# Fitting a nanobody to a helical protein surface

A helical surface that mixes charged and greasy side chains poses a chemical problem: a binder must cover the hydrocarbon while giving every polar group it takes from water a new partner. Here that surface belongs to a bacterial DUF721 domain-containing protein, and the binder is a nanobody.

Target sequence: MARSEPKSLESLLPRVLARLAGESGKGHALAPVWEAVVGPHLARHTTPQALHGTTLVVAVTGAQWAQSLESEAASLCEQLNARLGPDTVKSLSFTFQVARR

Starting nanobody: QVQLVESGGGLVQAGGSLRLSCAASRSSLSDYGIGWYRQAPGKQRELVADISTGRIIFYADSVKGRFTIARDNAKNTAYLQMNSLKPEDTAVYYCNAAENAGSDDELWGQGTQVTVSS

Modelled complex:
């Protein structure tokens, strides 16, 4: 018999990824959730690196990306938390990284 | 043939405004992130503005505060409102729709010319 709230593995995977990212200190496990929220264009220039407590550290390839993400921070956190669980991400922090190939 | 059609380009004086539209005729845009790119002669194509399916927005520094991207999923259309235009905004503007970060899944329009005279 199904549990009281059976869910597909796809709906549960983001929460597992959030736990792994927090435990490892590496946010790359969150890349699929990040791309789903920010979209493919922005994901080419922004990479989740780490989740420290409720602060998501995001590597960006230029300051304009950080400024744009900061201007959207409330909506971004809300949409991330809809996938990762409530109160998972409350703030963003940025690091600068050379563009990936 | 072409799945995305841009419109709204043209010639305008510096300080003027234009509104670009990107309409899809065969596919719903609601599952796509929409980007506006531009390419001036002799330069590489650059991302100007982007809006995700969840309405997370990016603007290039050169246009922030002057350009506004929007999407209207009910009309299957995306828009780029361009205000306070400068001669350096002169370029062919392309609409791009993508479901993921890979370049193989991108849909491009034919482009619309924007020319800003001083």
């Amino acid at each position: 018999m199904a549990r009281s709230e059976p869910k597909s593995l796809e709906s549960l995977l983001p929460r597992v990824l959030a736990r792994l990212a927090g435990e490892s200190g590496k946010g790359h496990a969150l890349a699929p959730v990040w791309e789903a929220v920010v979209g493919p264009h922005l994901a080419r220039h922004t990479t989740p690196q780490a989740l420290h407590g409720t602060t998501l550290v995001v590597a960006v390839t230029g300051a304009q990306w950080a400024q744009s993400l900061e201007s959207e921070a409330a909506s971004l956190c809300e949409q991330l938390n809809a996938r990762l669980g409530p109160d998972t991400v409350k703030s963003l922090s940025f690091t600068f990284q050379v563009a990936r190939r | 043939q072409v799945q995305l059609v841009e419109s709204g380009g043209g010639l305008v004086q510096a300080g003027g405004s234009l509104r670009l539209s990107c309409a899809a005729s065969r596919s719903s845009l609601s599952d796509y992130g929409i980007g506006w790119y531009r390419q001036a002669p002799g330069k590489q194509r650059e991302l100007v503005a982007d809006i995700s399916t969840g309405r997370i927005i990016f603007y290039a520094d050169s246009v922030k505060g002057r350009f506004t991207i929007a999407r209207d999923n009910a009309k299957n259309t995306a828009y780029l409102q361009m205000n306070s235009l400068k001669p350096e905004d002169t370029a062919v503007y392309y609409c791009n729709a993508a479901e993921n970060a890979g370049s193989d899944d991108e849909l491009w329009g034919q482009g619309t010319q924007v020319t800003v005279s001083s």

Residues are numbered sequentially along each chain, not by an antibody convention, and mutations always refer to the binder. All structures and binding outcomes here are computed predictions, not measurements. The starting nanobody has no reliable modelled placement on the target and serves as the best design so far.

## The CDR2 and CDR3 loops

S103G removes a small side chain from CDR3, whose contacts are still unknown. Does this variant retain less predicted affinity than the start? No, it retains about the same. Its placement remains uncertain, and the mutation is dropped.

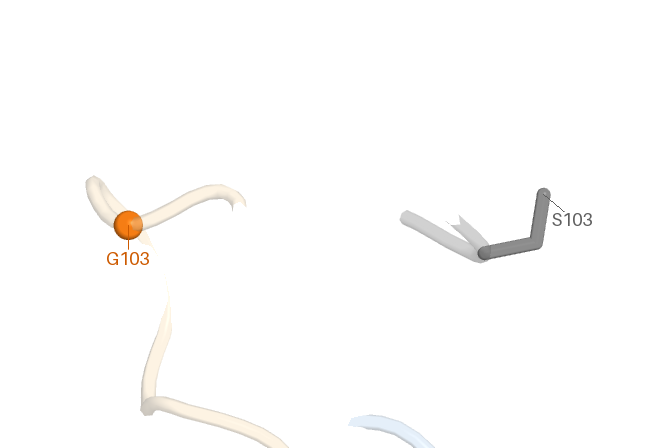
S103G, with the old binder laid onto the new pose and no target residue near enough to draw; close-ups show old side chains gray, new ones orange and target residues blue. Only one of the repeated predictions is pictured each time, with dashes for its possible hydrogen bonds; the description keeps to bonds found in a majority of the models.

I56G strips a branched hydrocarbon from CDR2, again with no known partners. Does it strengthen predicted binding? No, binding gets weaker. Neither version docks reliably, so contacts cannot explain the loss. Ile56 stays.

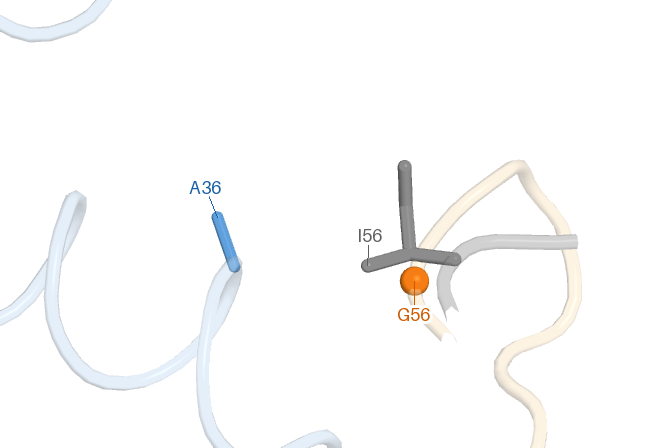
I56G near target Ala36, with the old binder laid onto the new pose.

R55F trades a positive charge for an aromatic ring at another CDR2 position with unknown contacts. What happens to predicted affinity? There is no discernible effect. The complex is still unresolved, and Arg55 remains.

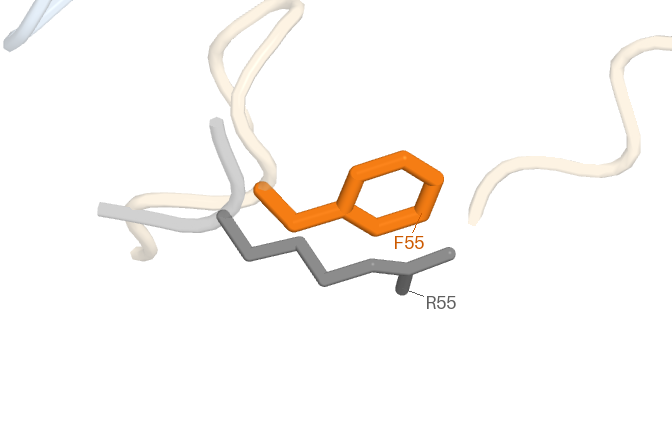
R55F, with no target residue close enough to draw.

I57K adds a charge to CDR2 while E106D shortens an acid in CDR3; neither old residue has established contacts. Does this variant retain less predicted affinity? No, it holds more and becomes the best design so far. A credible complex emerges, with Asp106 forming a salt bridge to target Arg44 and Lys57 grazing target Glu72. Complementary charges may help, though neither mutation can be credited alone.

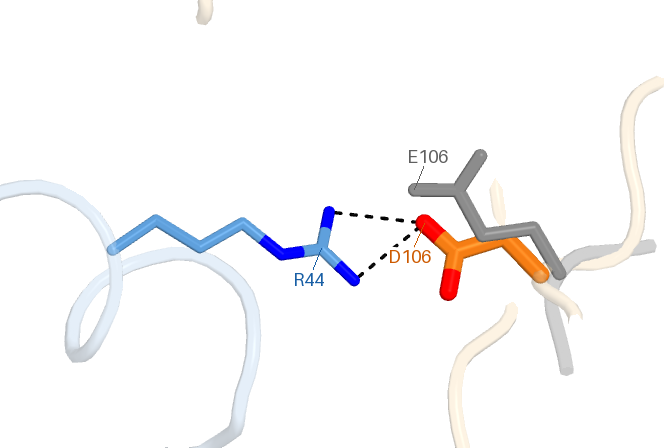
E106D beside target Arg44.

## Around target His41 and Arg44

A98Y enlarges a CDR3 alanine that rests against target Pro40 and His41. Does it strengthen predicted binding? No, binding gets much weaker. The nanobody loses its reliable placement, probably because a ring cannot fit where a methyl group sat. Ala98 stays.

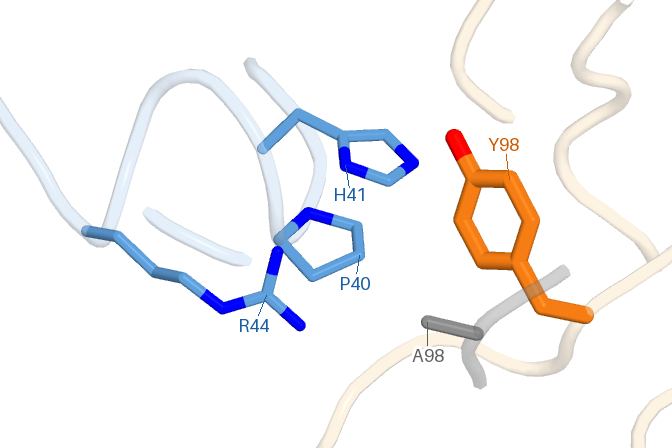
A98Y with target Pro40, His41 and Arg44.

S103P replaces a serine that has no lasting contact with the target. How does predicted affinity respond? It increases, and the proline is kept. Pro103 finds no steady partner either, so contacts do not explain the gain. Its ring may stiffen CDR3 in a useful shape, which the glycine tried earlier could not do.

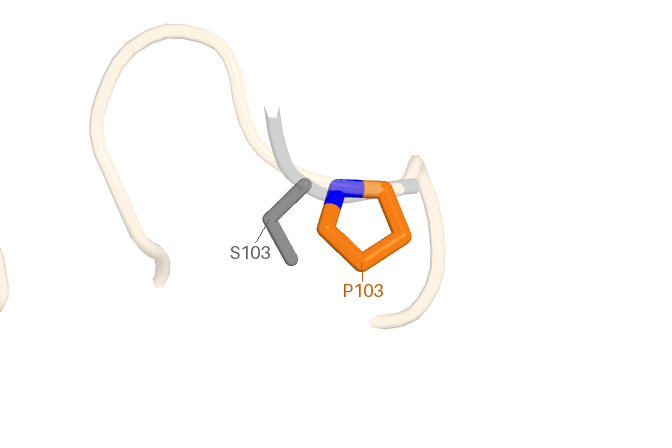
S103P, with no target residue close enough to draw.

D50E, G54I and R55Y change CDR2 together. Asp50 hydrogen-bonds to and presses against target His41, the Gly54 backbone bonds to target Gln79, and Arg55 brushes target Glu72. Does this variant retain less predicted affinity than the best design so far? Yes, and it is discarded.

Glu50 now bonds to the backbone of target His41 and Leu42, Ile54 meets target Ala36, Val37 and Arg83, and Tyr55 has no steady partner. Binder Gly33, Gly35 and Tyr37 gain hydrogen bonds to His41, but binder Ile56 leaves target Glu72, Ser75 and Leu76. That lost packing may outweigh the new bonds.

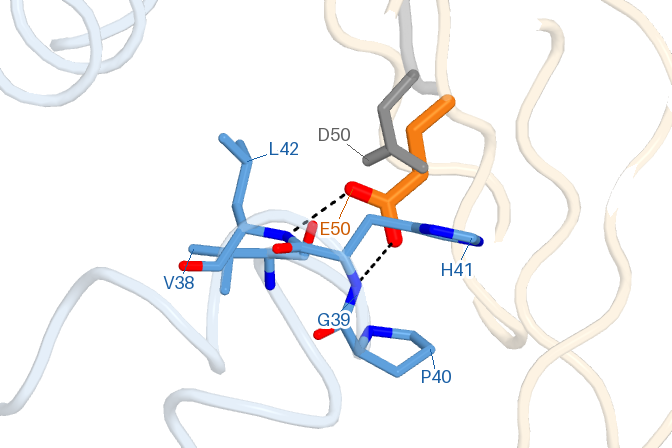
D50E with target Val38, Gly39, Pro40, His41 and Leu42.

E99Q neutralizes a CDR3 acid that skims target Glu35 and Pro40. Does it strengthen predicted binding? Yes, and it is carried forward. Gln99 touches those residues just as lightly, but the backbones of binder Asn100 and Ala101 gain hydrogen bonds to target Arg44. Relieving repulsion from Glu35 plausibly lets the loop settle closer.

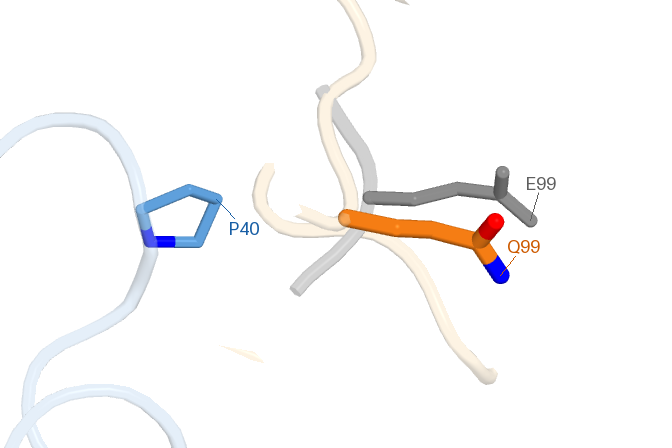
E99Q beside target Pro40.

G35H in CDR1 and G102T in CDR3 add side chains where glycines lightly touch target His41 and Arg44, respectively. What is the effect on predicted affinity? It falls sharply, and both are dropped. No dependable complex remains. Crowding near His41 or strain in CDR3 could be responsible, and this trial cannot separate them.

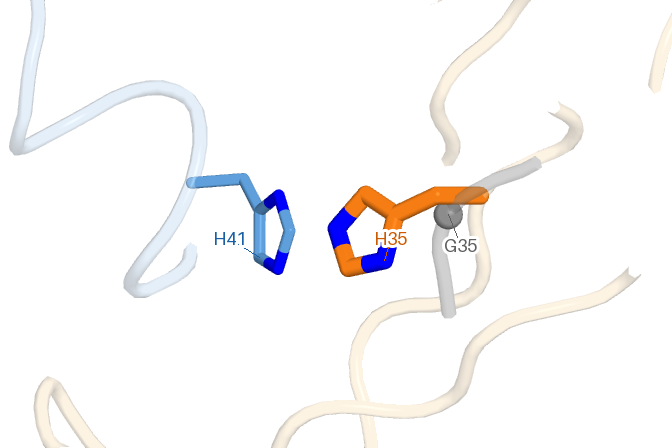
G35H beside target His41.

## The helical face and its polar rim

F58L removes a CDR2 ring that lies against target Leu42, Gln64, Trp65 and Ser68. Does this variant retain less predicted affinity? Yes, so Phe58 stays. Leucine keeps the other partners but misses Gln64, and binder Ile56 loses target Val37. The broad, flat ring seems to fill this patch better.

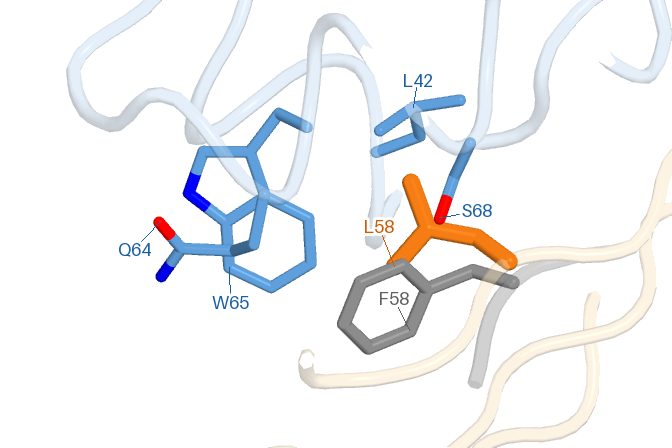
F58L with target Leu42, Gln64, Trp65 and Ser68.

I56H comes paired with A101V. Ile56 nestles among target Val37, Glu72, Ser75, Leu76 and Gln79, while the Ala101 backbone bonds to target Glu35 and Arg44. Does the pair strengthen predicted binding? No, binding gets far weaker, and neither is kept.

His56 exchanges all that packing for a hydrogen bond to Gln79. Val101 leans on target Glu35, Ala43 and Arg44 but keeps its backbone bond only to Arg44. Binder Gly54 also loses Gln79, and Phe58 loses target Gln64. A polar ring in a greasy hollow is a likely culprit, though valine may contribute.

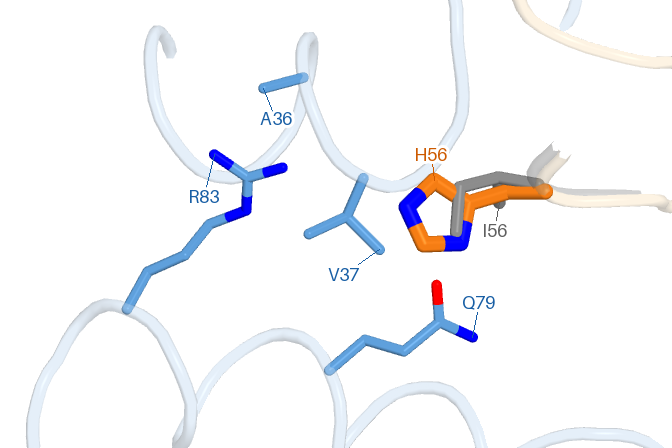
I56H with target Ala36, Val37, Gln79 and Arg83, the old binder laid onto the new pose.

I56F puts a nonpolar ring into the same hollow, between target Val37 and Leu76. How does predicted affinity change? It decreases, so isoleucine remains. Phe56 shifts onto target Val38, Leu42, Glu72 and Leu76. Binder Gly54 again loses Gln79, Phe58 loses Gln64, and Asn96 stops packing on target His41. Shape apparently matters here as well as greasiness.

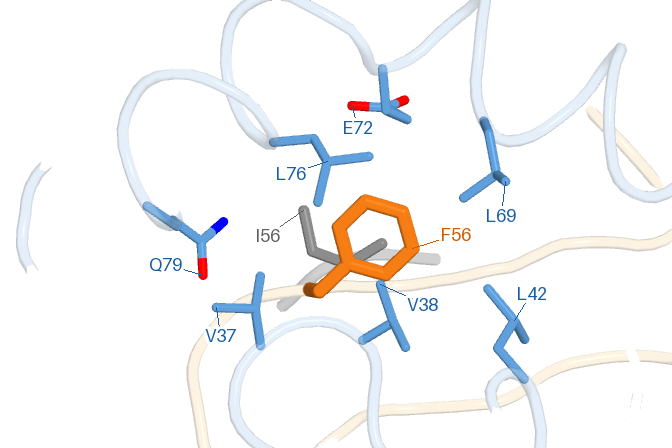
I56F with target Val37, Val38, Leu42, Leu69, Glu72, Leu76 and Gln79.

D106L replaces the acid that pairs with target Arg44. Does this variant retain less predicted affinity? Yes, and it is set aside. Leu106 finds no stable contact. Target His41 trades binder Asp50 for hydrogen bonds with binder Gly33, Gly35 and Tyr37, while Ile56 slips off target Val37. The salt bridge probably helps position the whole nanobody.

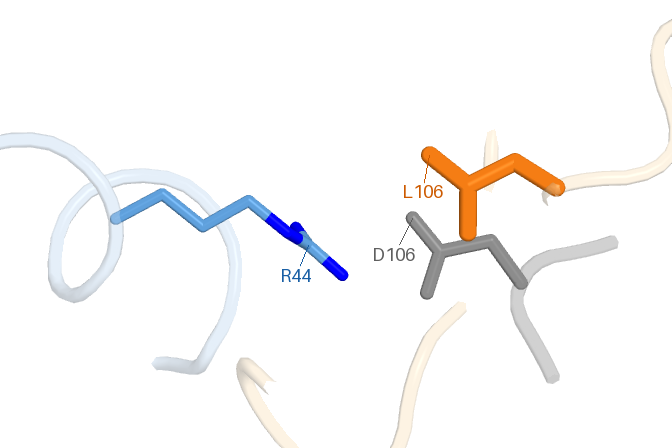
D106L near target Arg44, with the old binder laid onto the new pose.

T53I, F58W and A101W all add bulk. Thr53 grazes target Ala36, Phe58 covers the patch around target Trp65, and the Ala101 backbone bonds to target Glu35 and Arg44. Do they strengthen predicted binding? No, it weakens greatly, and all are dropped. The model no longer places the binder reliably. Overcrowding is plausible, but no single mutation can be blamed.

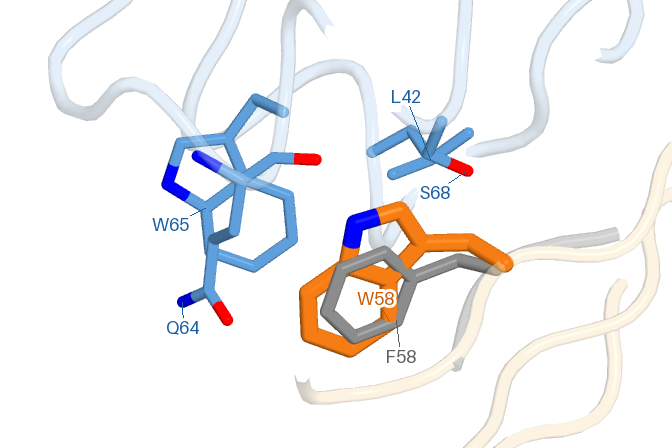
F58W with target Leu42, Gln64, Trp65 and Ser68, the variant laid onto the earlier design's pose.

S52H replaces a CDR2 serine that hydrogen-bonds to the backbone of target Val37. What does this do to predicted affinity? It decreases, so Ser52 stays. Histidine rests on target Val38 and Gly39 without that bond. Binder Phe58 slides from target Gln64 toward Leu69, Glu72 and Leu76, while Gly54 and Ile56 lose Gln79 and Val37, respectively. The larger side chain seems to push CDR2 out of register.

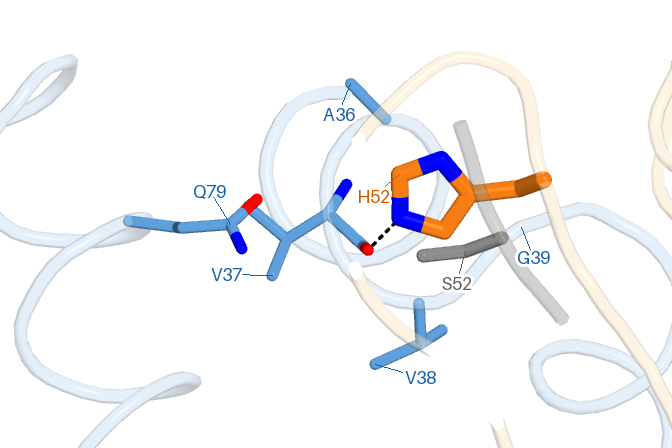
S52H with target Ala36, Val37, Val38, Gly39 and Gln79.

## The backbone contacts and their neighbours

K57F replaces a lysine whose backbone bonds to target Ser68, and A98S adds a hydroxyl to the alanine against target Pro40 and His41. Does this variant retain less predicted affinity? Yes, far less, and it is discarded. Its placement becomes uncertain. Losing the charge or burying an unpaired hydroxyl could each be costly.

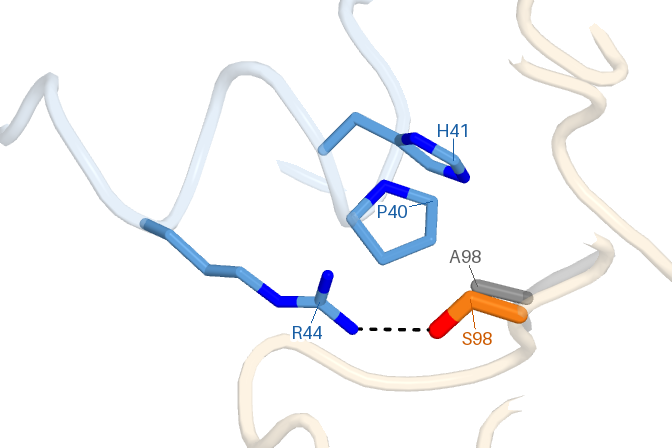
A98S with target Pro40, His41 and Arg44.

Q99L, A101K and G102N rework CDR3. Gln99 skims target Glu35 and Pro40, the Ala101 backbone bonds to Glu35 and Arg44, and Gly102 brushes Arg44. Do they strengthen predicted binding? Yes, and all are kept.

Lys101 preserves the backbone bonds and adds packing on target Glu35 and Ala43. Leu99 lightly touches Pro40, Asn102 stays just within reach of Arg44, and binder Asn96 gives up its packing on target His41. A flexible, positive side chain may suit the acidic Glu35, although no salt bridge appears and the credit cannot be divided.

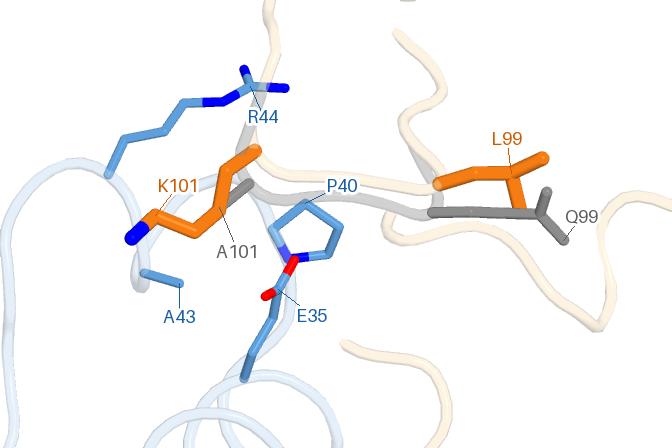
A101K and Q99L with target Glu35, Pro40, Ala43 and Arg44.

## What this target wants

That variant is the best overall, with a confidently modelled interface and far stronger predicted binding than the start. It carries I57K, E99L, A101K, G102N, S103P and E106D.

Final nanobody: QVQLVESGGGLVQAGGSLRLSCAASRSSLSDYGIGWYRQAPGKQRELVADISTGRIKFYADSVKGRFTIARDNAKNTAYLQMNSLKPEDTAVYYCNAALNKNPDDDLWGQGTQVTVSS

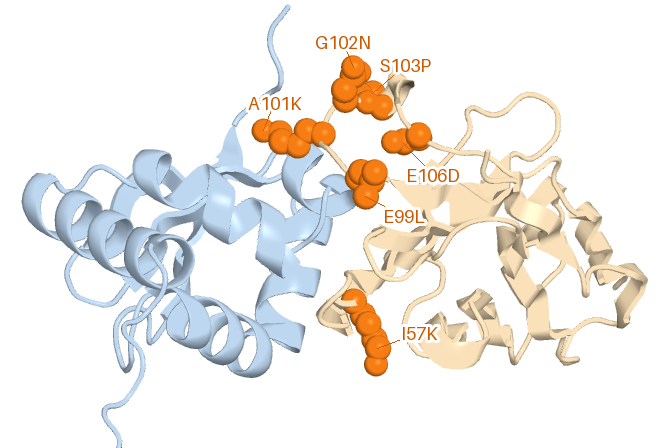
The final complex, with the target pale blue, the binder pale orange and side chains that differ from the start as orange spheres.

On the helical face, the predictions favor branched binder Ile56 between target Val37 and Leu76, and aromatic Phe58 against target Leu42 and Trp65, which framework Leu47 also touches. Small binder Ser52 bonds to the target Val37 backbone, while the backbones of binder Gly54 and Lys57 reach target Gln79 and Ser68.

Around target His41, they favor hydrogen bonds from binder Asp50 and Asn96, with packing from Tyr37 and compact Ala98. Target Arg44 is best served by an acid at binder position 106 and the backbones of Asn100 and Lys101. A neutral residue at 99 and proline at 103 appear to support that loop.

The predictions argue against rings at binder positions 52, 56 and 98, shrinking Ile56 or Phe58, and removing the charge of Asp106. Extra contacts are not expected to help when they displace the packing and hydrogen bonds that already hold the nanobody in place.